Substitutions in a minibinder against YajD

The target is the putative HNH nuclease YajD.

Target sequence: MAMKPLRPCRHPGCPELTREGYCPRHKPKRAGRRVSAQWHGWYSLPVWTGDLRPNQLMREPWCRECARRGIRTRATVVDHIQPHRGNWARFIDRDNLQSLCKSCHDRKTALEMAAEKRQNRGHF

Starting binder sequence: SRLERLIREAERLRDKYAGGPKAPMYETLVEIARKARRALEQGDYANAQYYRNLARSIIRALKQQ

In silico complex, binder last:
């Protein structure tokens, strides 16, 4: 593949090549699907950038969380309601997408990171 | 029809790559293509167009490897 250079997995001693830093095998099992190399590039795919994201923002242009609170705020992030964790069907499922403003998305991410920090895990 | 050709292509790809590392992606491709046909049969042209375009985009993404 000529899109990005293949590079060795960043896990010490791993011979696997990847475009995104870590191969799928070396993502932690508890969150390996999320920060794993196997789905890191999914958000760069034309299916996401050209179809899933723009269609979701067209369908739901306002932040869902702000709307729940009666506040109209433009969405700038398309978020997976249920983390896909490397599950392709969950990743492309239109019903598993919501539109959020950056503030609400950052808040959700922070809560998820805090929960995972007790387990020493990253997120994505 | 173009939609029927799309569905047959998706099914061929699913069968060709069954058991492989991307099998779930091809299985989902078939589901999406069939959703386009169902929407079209119901007169839901907006969703028919949506699912047809999504299926094509998935095929393009999978062929880039």
């Amino acid at each position: 593949m000529a899109m990005k250079p293949l590079r060795p997995c960043r896990h010490p001693g791993c011979p696997e090549l990847t475009r995104e830093g870590y191969c799928p095998r070396h993502k932690p099992k508890r969150a390996g699907r999320r920060v794993s190399a196997q789905w890191h590039g999914w958000y760069s795919l034309p299916v996401w950038t050209g179809d899933l994201r723009p269609n979701q923002l067209m369908r739901e242009p306002w932040c869902r969380e702000c709307a729940r609170r009666g506040i109209r705020t433009r969405a700038t992030v398309v978020d997976h309601i249920q983390p896909h964790r490397g599950n392709w069907a969950r990743f492309i499922d239109r019903d598993n997408l919501q539109s959020l403003c950056k503030s609400c998305h950052d808040r959700k991410t922070a809560l998820e990171m805090a929960a995972e920090k007790r387990q020493n895990r990253g997120h994505f | 029809s173009r939609l029927e050709r799309l569905i047959r292509e998706a099914e061929r790809l699913r069968d060709k790559y069954a058991g492989g590392p991307k099998a779930p992606m091809y299985e989902t491709l078939v589901e999406i293509a069939r959703k386009a046909r169902r929407a079209l049969e119901q007169g839901d042209y907006a969703n028919a167009q949506y699912y047809r375009n999504l299926a094509r985009s998935i095929i393009r993404a999978l062929k880039q490897q």

All structures and effects described here come from computational prediction rather than measurement, and real binding may differ.

With Thr28→Arg/Leu54→Phe/Gln65→Asn in place, the binder is predicted to fall far short of the starting design. Originally, Thr28 rests against target Trp88 and Ile92, Leu54 meets target Leu52, and Gln65 has no steady partner. The mutant cannot be placed reliably, perhaps because larger side chains crowd this hydrophobic surface.

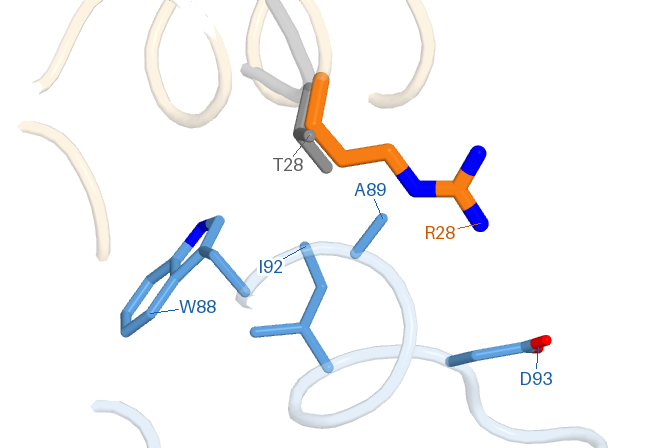
Thr28→Arg is overlaid on the earlier pose, with the old side chain gray, the new one orange, and target Trp88, Ala89, Ile92 and Asp93 blue. Only one of the repeated predictions is pictured each time, with dashes for its possible hydrogen bonds; a bond that most other predictions lack is treated as absent in the text.

Per the model, binding after Ala61→Ser moves sharply upward. On helix 3, alanine only grazes target Leu45, whereas serine fits against Leu45 and Val47 and hydrogen-bonds to the Val47 backbone. That bond plausibly outweighs the loss of binder Tyr50's contact with target Asn55 and binder Tyr51's hydrogen bond to target Arg94. Binder Gln64 also reaches target Pro46. This mutant becomes the working design.

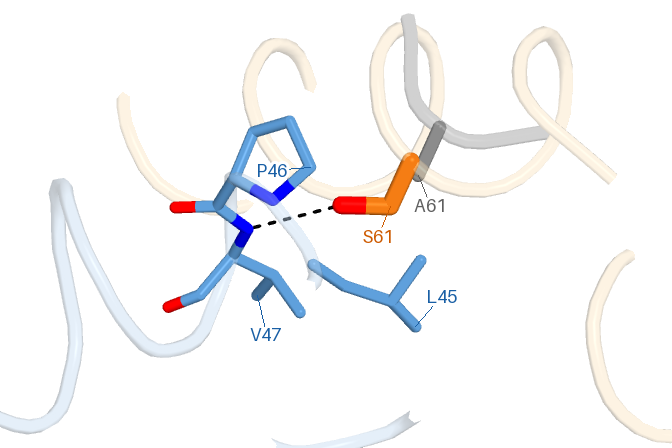
Ala61→Ser is shown beside target Leu45, Pro46 and Val47.

Leu54→Lys is strongly unfavorable for predicted binding, and no dependable pose emerges. Leucine offers target Leu52 a nonpolar partner, so the likely cost is burying a charge there.

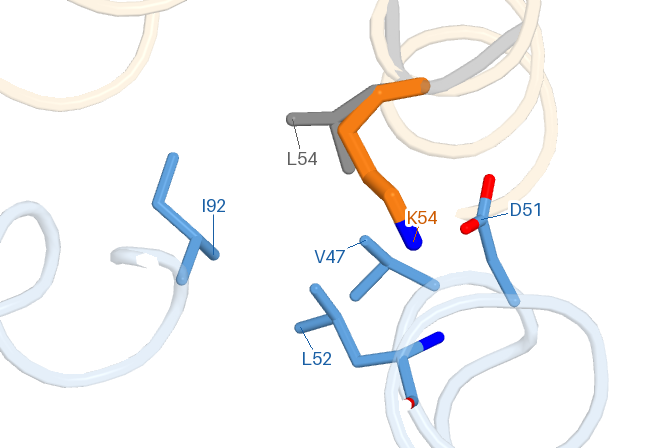
Leu54→Lys is overlaid on the earlier pose near target Val47, Asp51 and Leu52.

With Ser61→Ile/Gln64→Trp in place, the binder is expected to underperform the working design by a wide margin. Isoleucine still meets target Leu45 and Val47 but has no hydroxyl for the backbone bond. Trp64 gives up target Pro46, and binder Ile58 loses its packing against target Trp88.

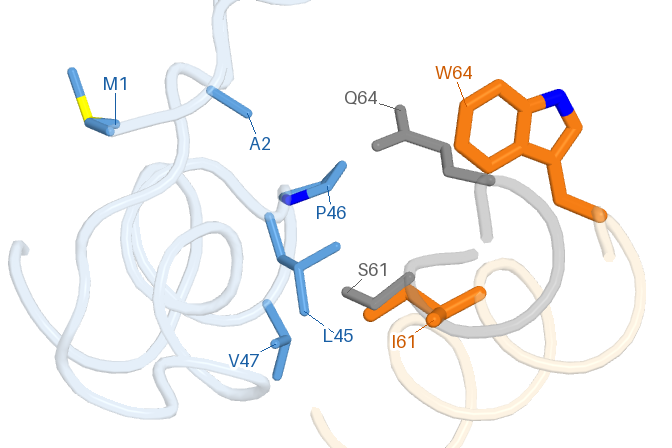
Ser61→Ile/Gln64→Trp is shown with target Leu45, Pro46 and Val47.

Modelled binding after Arg5→Glu/Thr28→Ser/Asn53→Asp stays about level, and the working design is retained. Position 5 has no steady target contact, and position 53 skims target Asp51 either way. Ser28 touches target Trp88 and Ile92 more lightly than threonine, suggesting that the methyl group is dispensable.

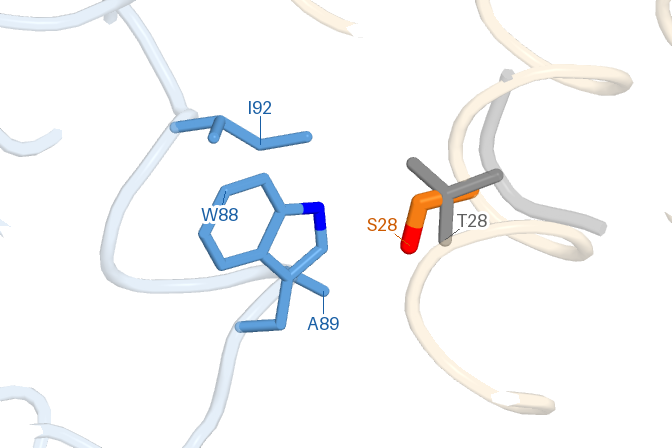
Thr28→Ser is shown with target Trp88, Ala89 and Ile92.

Ser57→Gln/Gln64→Ala is unfavorable for predicted binding. Gln57 stays against target Val47 and Asp51 but loses serine's hydrogen bond to Asp51, while the short Ala64 no longer reaches target Pro46. Either loss could matter.

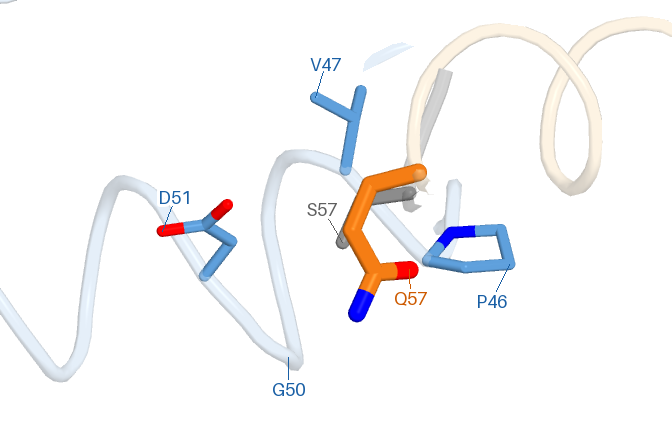
Ser57→Gln is shown near target Pro46, Val47 and Asp51.

With Met25→Gln/Tyr50→Phe in place, the binder is predicted to outbind the working design, and both substitutions are kept. On helix 2, Gln25 retains methionine's contact with target Trp88 but not with Trp42. Phe50 lies against target Arg94, as tyrosine does. These contacts do not explain the gain.

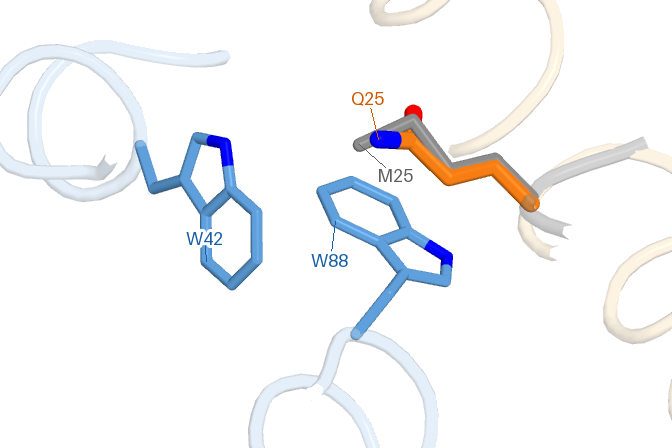
Met25→Gln is shown beside target Trp42 and Trp88.

Per the model, binding after Leu54→Met/Ser57→Ala drops steeply, leaving the pose uncertain. Alanine cannot supply serine's hydrogen bond to target Asp51, and flexible methionine may fit target Leu52 less well than branched leucine. Their effects cannot be separated here.

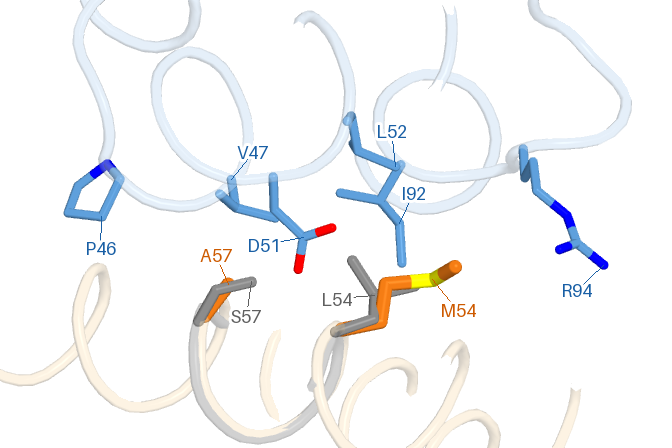
Leu54→Met/Ser57→Ala is overlaid on the earlier pose near target Val47, Asp51 and Leu52.

Pro24→Asp/Ile32→Val/Ser57→Gly is favorable for predicted binding, and all three join the working design. Asp24 now brushes target Trp88, while Val32 eases away from target Ile92. Gly57 gives up the hydrogen bond to target Asp51, which instead forms a salt bridge with binder Arg60, and binder Phe50 gains target Asn55. Removing the serine side chain may permit this rearrangement, though no single substitution can be credited.

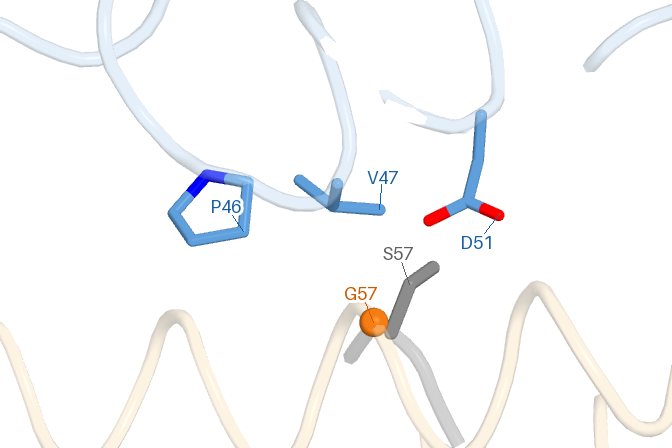
Ser57→Gly is shown with target Pro46, Val47 and Asp51.

With Gly57→Ser/Lys63→Arg in place, the binder is expected to roughly match the working design, which stays unchanged. Position 63 has no steady partner. Ser57 recovers its bond to target Asp51, while binder Arg60 loses the salt bridge and binder Phe50 leaves target Asn55. The two arrangements seem comparable, so glycine alone may not explain the preceding gain.

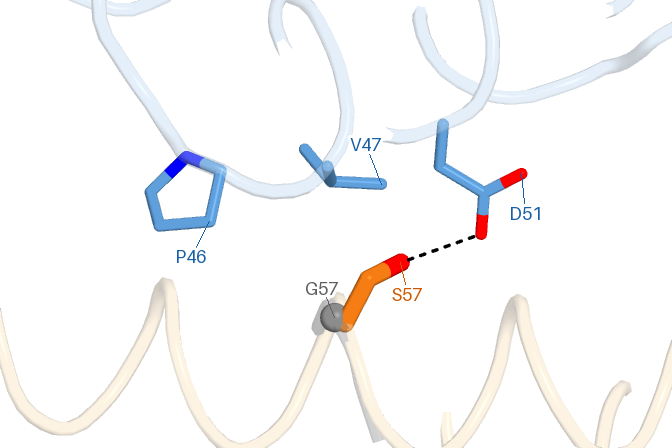
Gly57→Ser is shown with target Pro46, Val47 and Asp51.

Computed binding after Glu31→Met/Asn47→Arg/Leu54→Phe moves far downward, with no reliable placement. Glu31 has no steady contact to lose, but Asn47 hydrogen-bonds to target Arg94, which could repel an arginine. Phenylalanine may also be too bulky for leucine's place against target Val47 and Leu52.

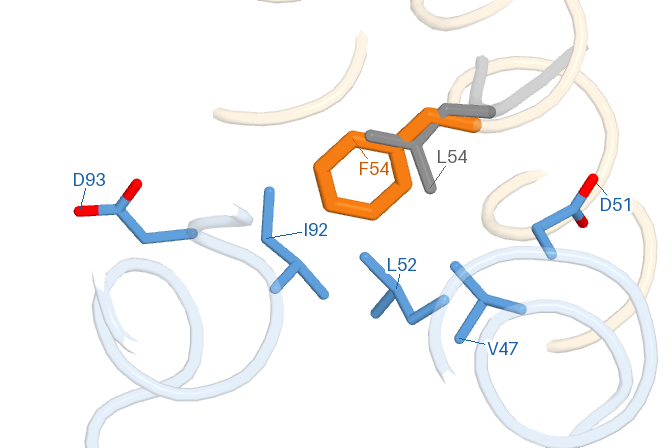
Leu54→Phe is overlaid on the earlier pose near target Val47, Leu52 and Ile92.

Arg52→Glu/Ser61→Ala is strongly unfavorable for modelled binding. Neither residue at binder position 52 engages the target steadily. Ala61 loses target Val47, backbone bond included, and only grazes Leu45. Binder Arg60 and Gln64 both leave target Pro46, and the salt bridge breaks. Given the earlier gain from serine alone, its removal is the likelier cause.

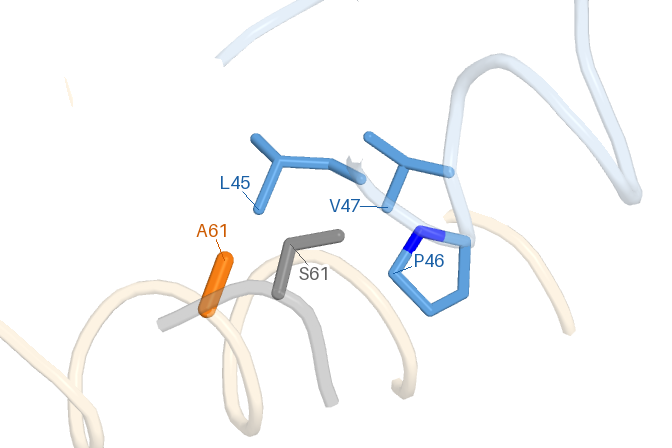
Ser61→Ala is shown beside target Leu45, Pro46 and Val47.

With Tyr51→Phe/Leu54→Arg/Arg60→Met in place, the binder is predicted to trail far behind the working design, and it adopts a different pose. Arg54 meets target Gly70 instead of Val47 and Leu52, Met60 meets target Arg68 instead of Pro46 and Asp51, and Phe51 loses a faint contact with target Arg94. Adding charge to the hydrophobic contact while removing the salt bridge plausibly disfavors the original site.

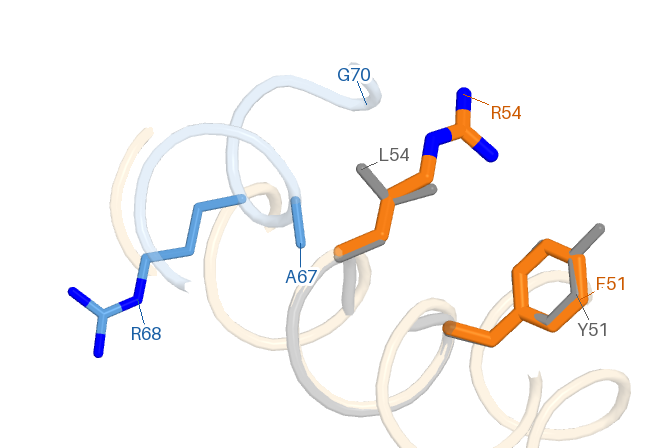
Tyr51→Phe/Leu54→Arg is shown near target Ala67, Arg68 and Gly70, with the old binder overlaid on the new pose.

Per the model, binding after Asn47→Tyr/Leu54→Trp falls sharply, and the binder finds no convincing pose. Tyrosine may disrupt asparagine's hydrogen bond to target Arg94, and tryptophan probably overfills the space beside target Val47 and Leu52.

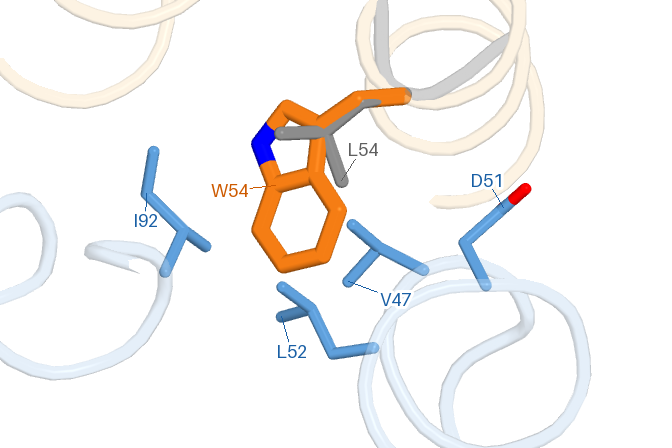
Leu54→Trp is overlaid on the earlier pose near target Val47, Leu52 and Ile92.

Asp24→Val/Arg60→Thr/Gln65→Ser is highly unfavorable for predicted binding. In the working design, Asp24 brushes target Trp88, Arg60 engages target Pro46 and Asp51, and Gln65 rests on target Leu45. Short, neutral threonine cannot form the salt bridge, but without a trustworthy pose the cause remains open.

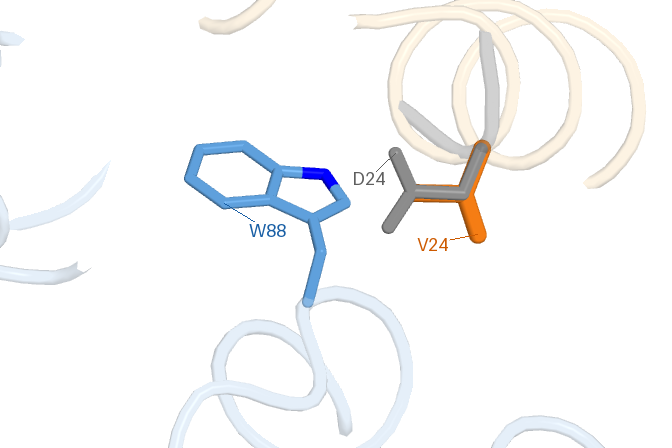
Asp24→Val is overlaid on the earlier pose beside target Trp88.

With Ile58→Tyr/Ser61→Ile in place, the binder is expected to bind far more weakly than the working design, and its placement is uncertain. Ile58 lightly touches target Val47, Trp88 and Ile92, where a tyrosine ring may not fit. Isoleucine at 61 again removes the hydroxyl that bonds to the target backbone.

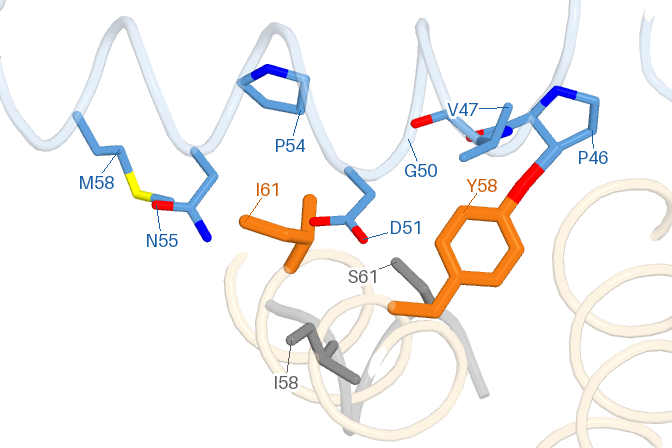
Ile58→Tyr/Ser61→Ile is shown with target Pro46, Val47, Asp51 and Asn55.

Modelled binding after Gln25→Leu/Gly57→Tyr/Arg60→Leu moves steeply downward, with no well-defined pose. Gly57 sits close to target Pro46, Val47 and Asp51, so tyrosine could clash there. Leu60 cannot pair with target Asp51, and the effect of replacing Gln25 beside target Trp88 is unresolved.

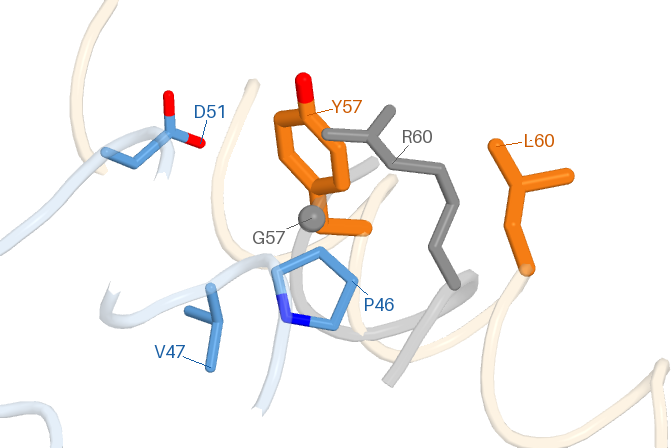
Gly57→Tyr/Arg60→Leu is shown with target Pro46, Val47 and Asp51.

Gln25→Met/Phe50→Tyr/Gly57→Ser is unfavorable for predicted binding. Met25 regains target Trp42 and Ser57 bonds to target Asp51, but Tyr50 leaves target Asn55, binder Leu54 leaves target Leu52, and the salt bridge disappears. Since Ser57 is tolerated in an earlier mutant, the reversals at 25 and 50 are the likelier cause.

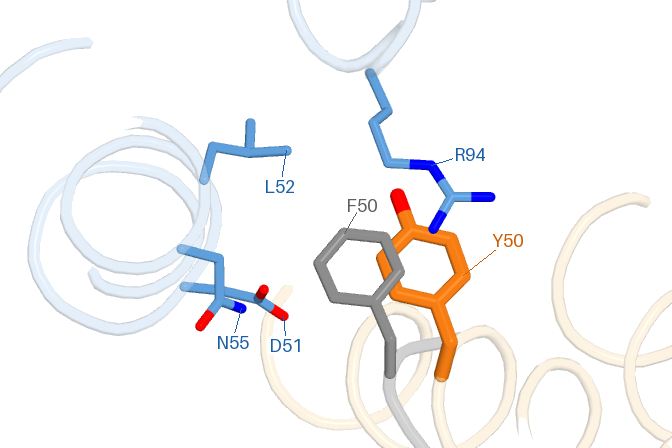
Phe50→Tyr is shown near target Asp51, Leu52, Asn55 and Arg94.

The best design overall carries Pro24→Asp/Met25→Gln/Ile32→Val/Tyr50→Phe/Ser57→Gly/Ala61→Ser. It is predicted to bind far better than the start, through a confidently modelled interface.

Final binder sequence: SRLERLIREAERLRDKYAGGPKADQYETLVEVARKARRALEQGDYANAQFYRNLARGIIRSLKQQ

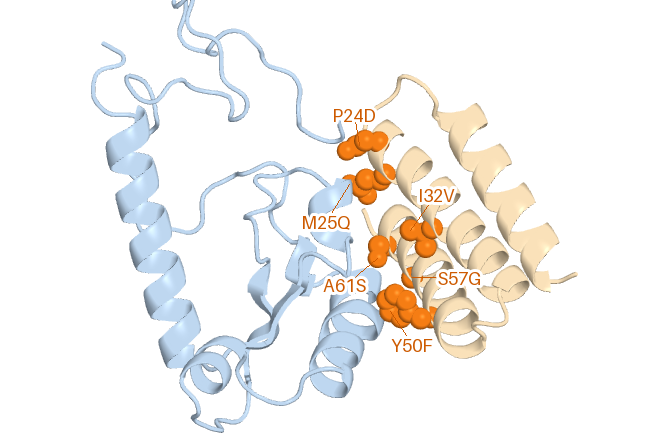
The final complex is shown with the target pale blue, the binder pale orange, and side chains that differ from the start as orange spheres.

The predictions favor an interface carried mainly by binder helix 3. The clearest preferences are serine at 61, small and able to hydrogen-bond to the backbone of target Val47, and leucine at 54, against target Val47 and Leu52. Position 57 does best small: serine bonds to target Asp51 directly, while glycine accompanies a salt bridge from binder Arg60. Around these, the favored design places Asn47 and Phe50 at target Arg94, Gln64 and Gln65 at target Leu45, and Gln25 and Thr28 of helix 2 at target Trp88.

The predictions argue against positive charge at binder position 54 and against losing the hydroxyl at 61. Aromatics or methionine at 54, large residues at 57, tyrosine at 58, and replacements of Asn47 or Arg60 also look worth avoiding, although that evidence comes only from mutants with several substitutions.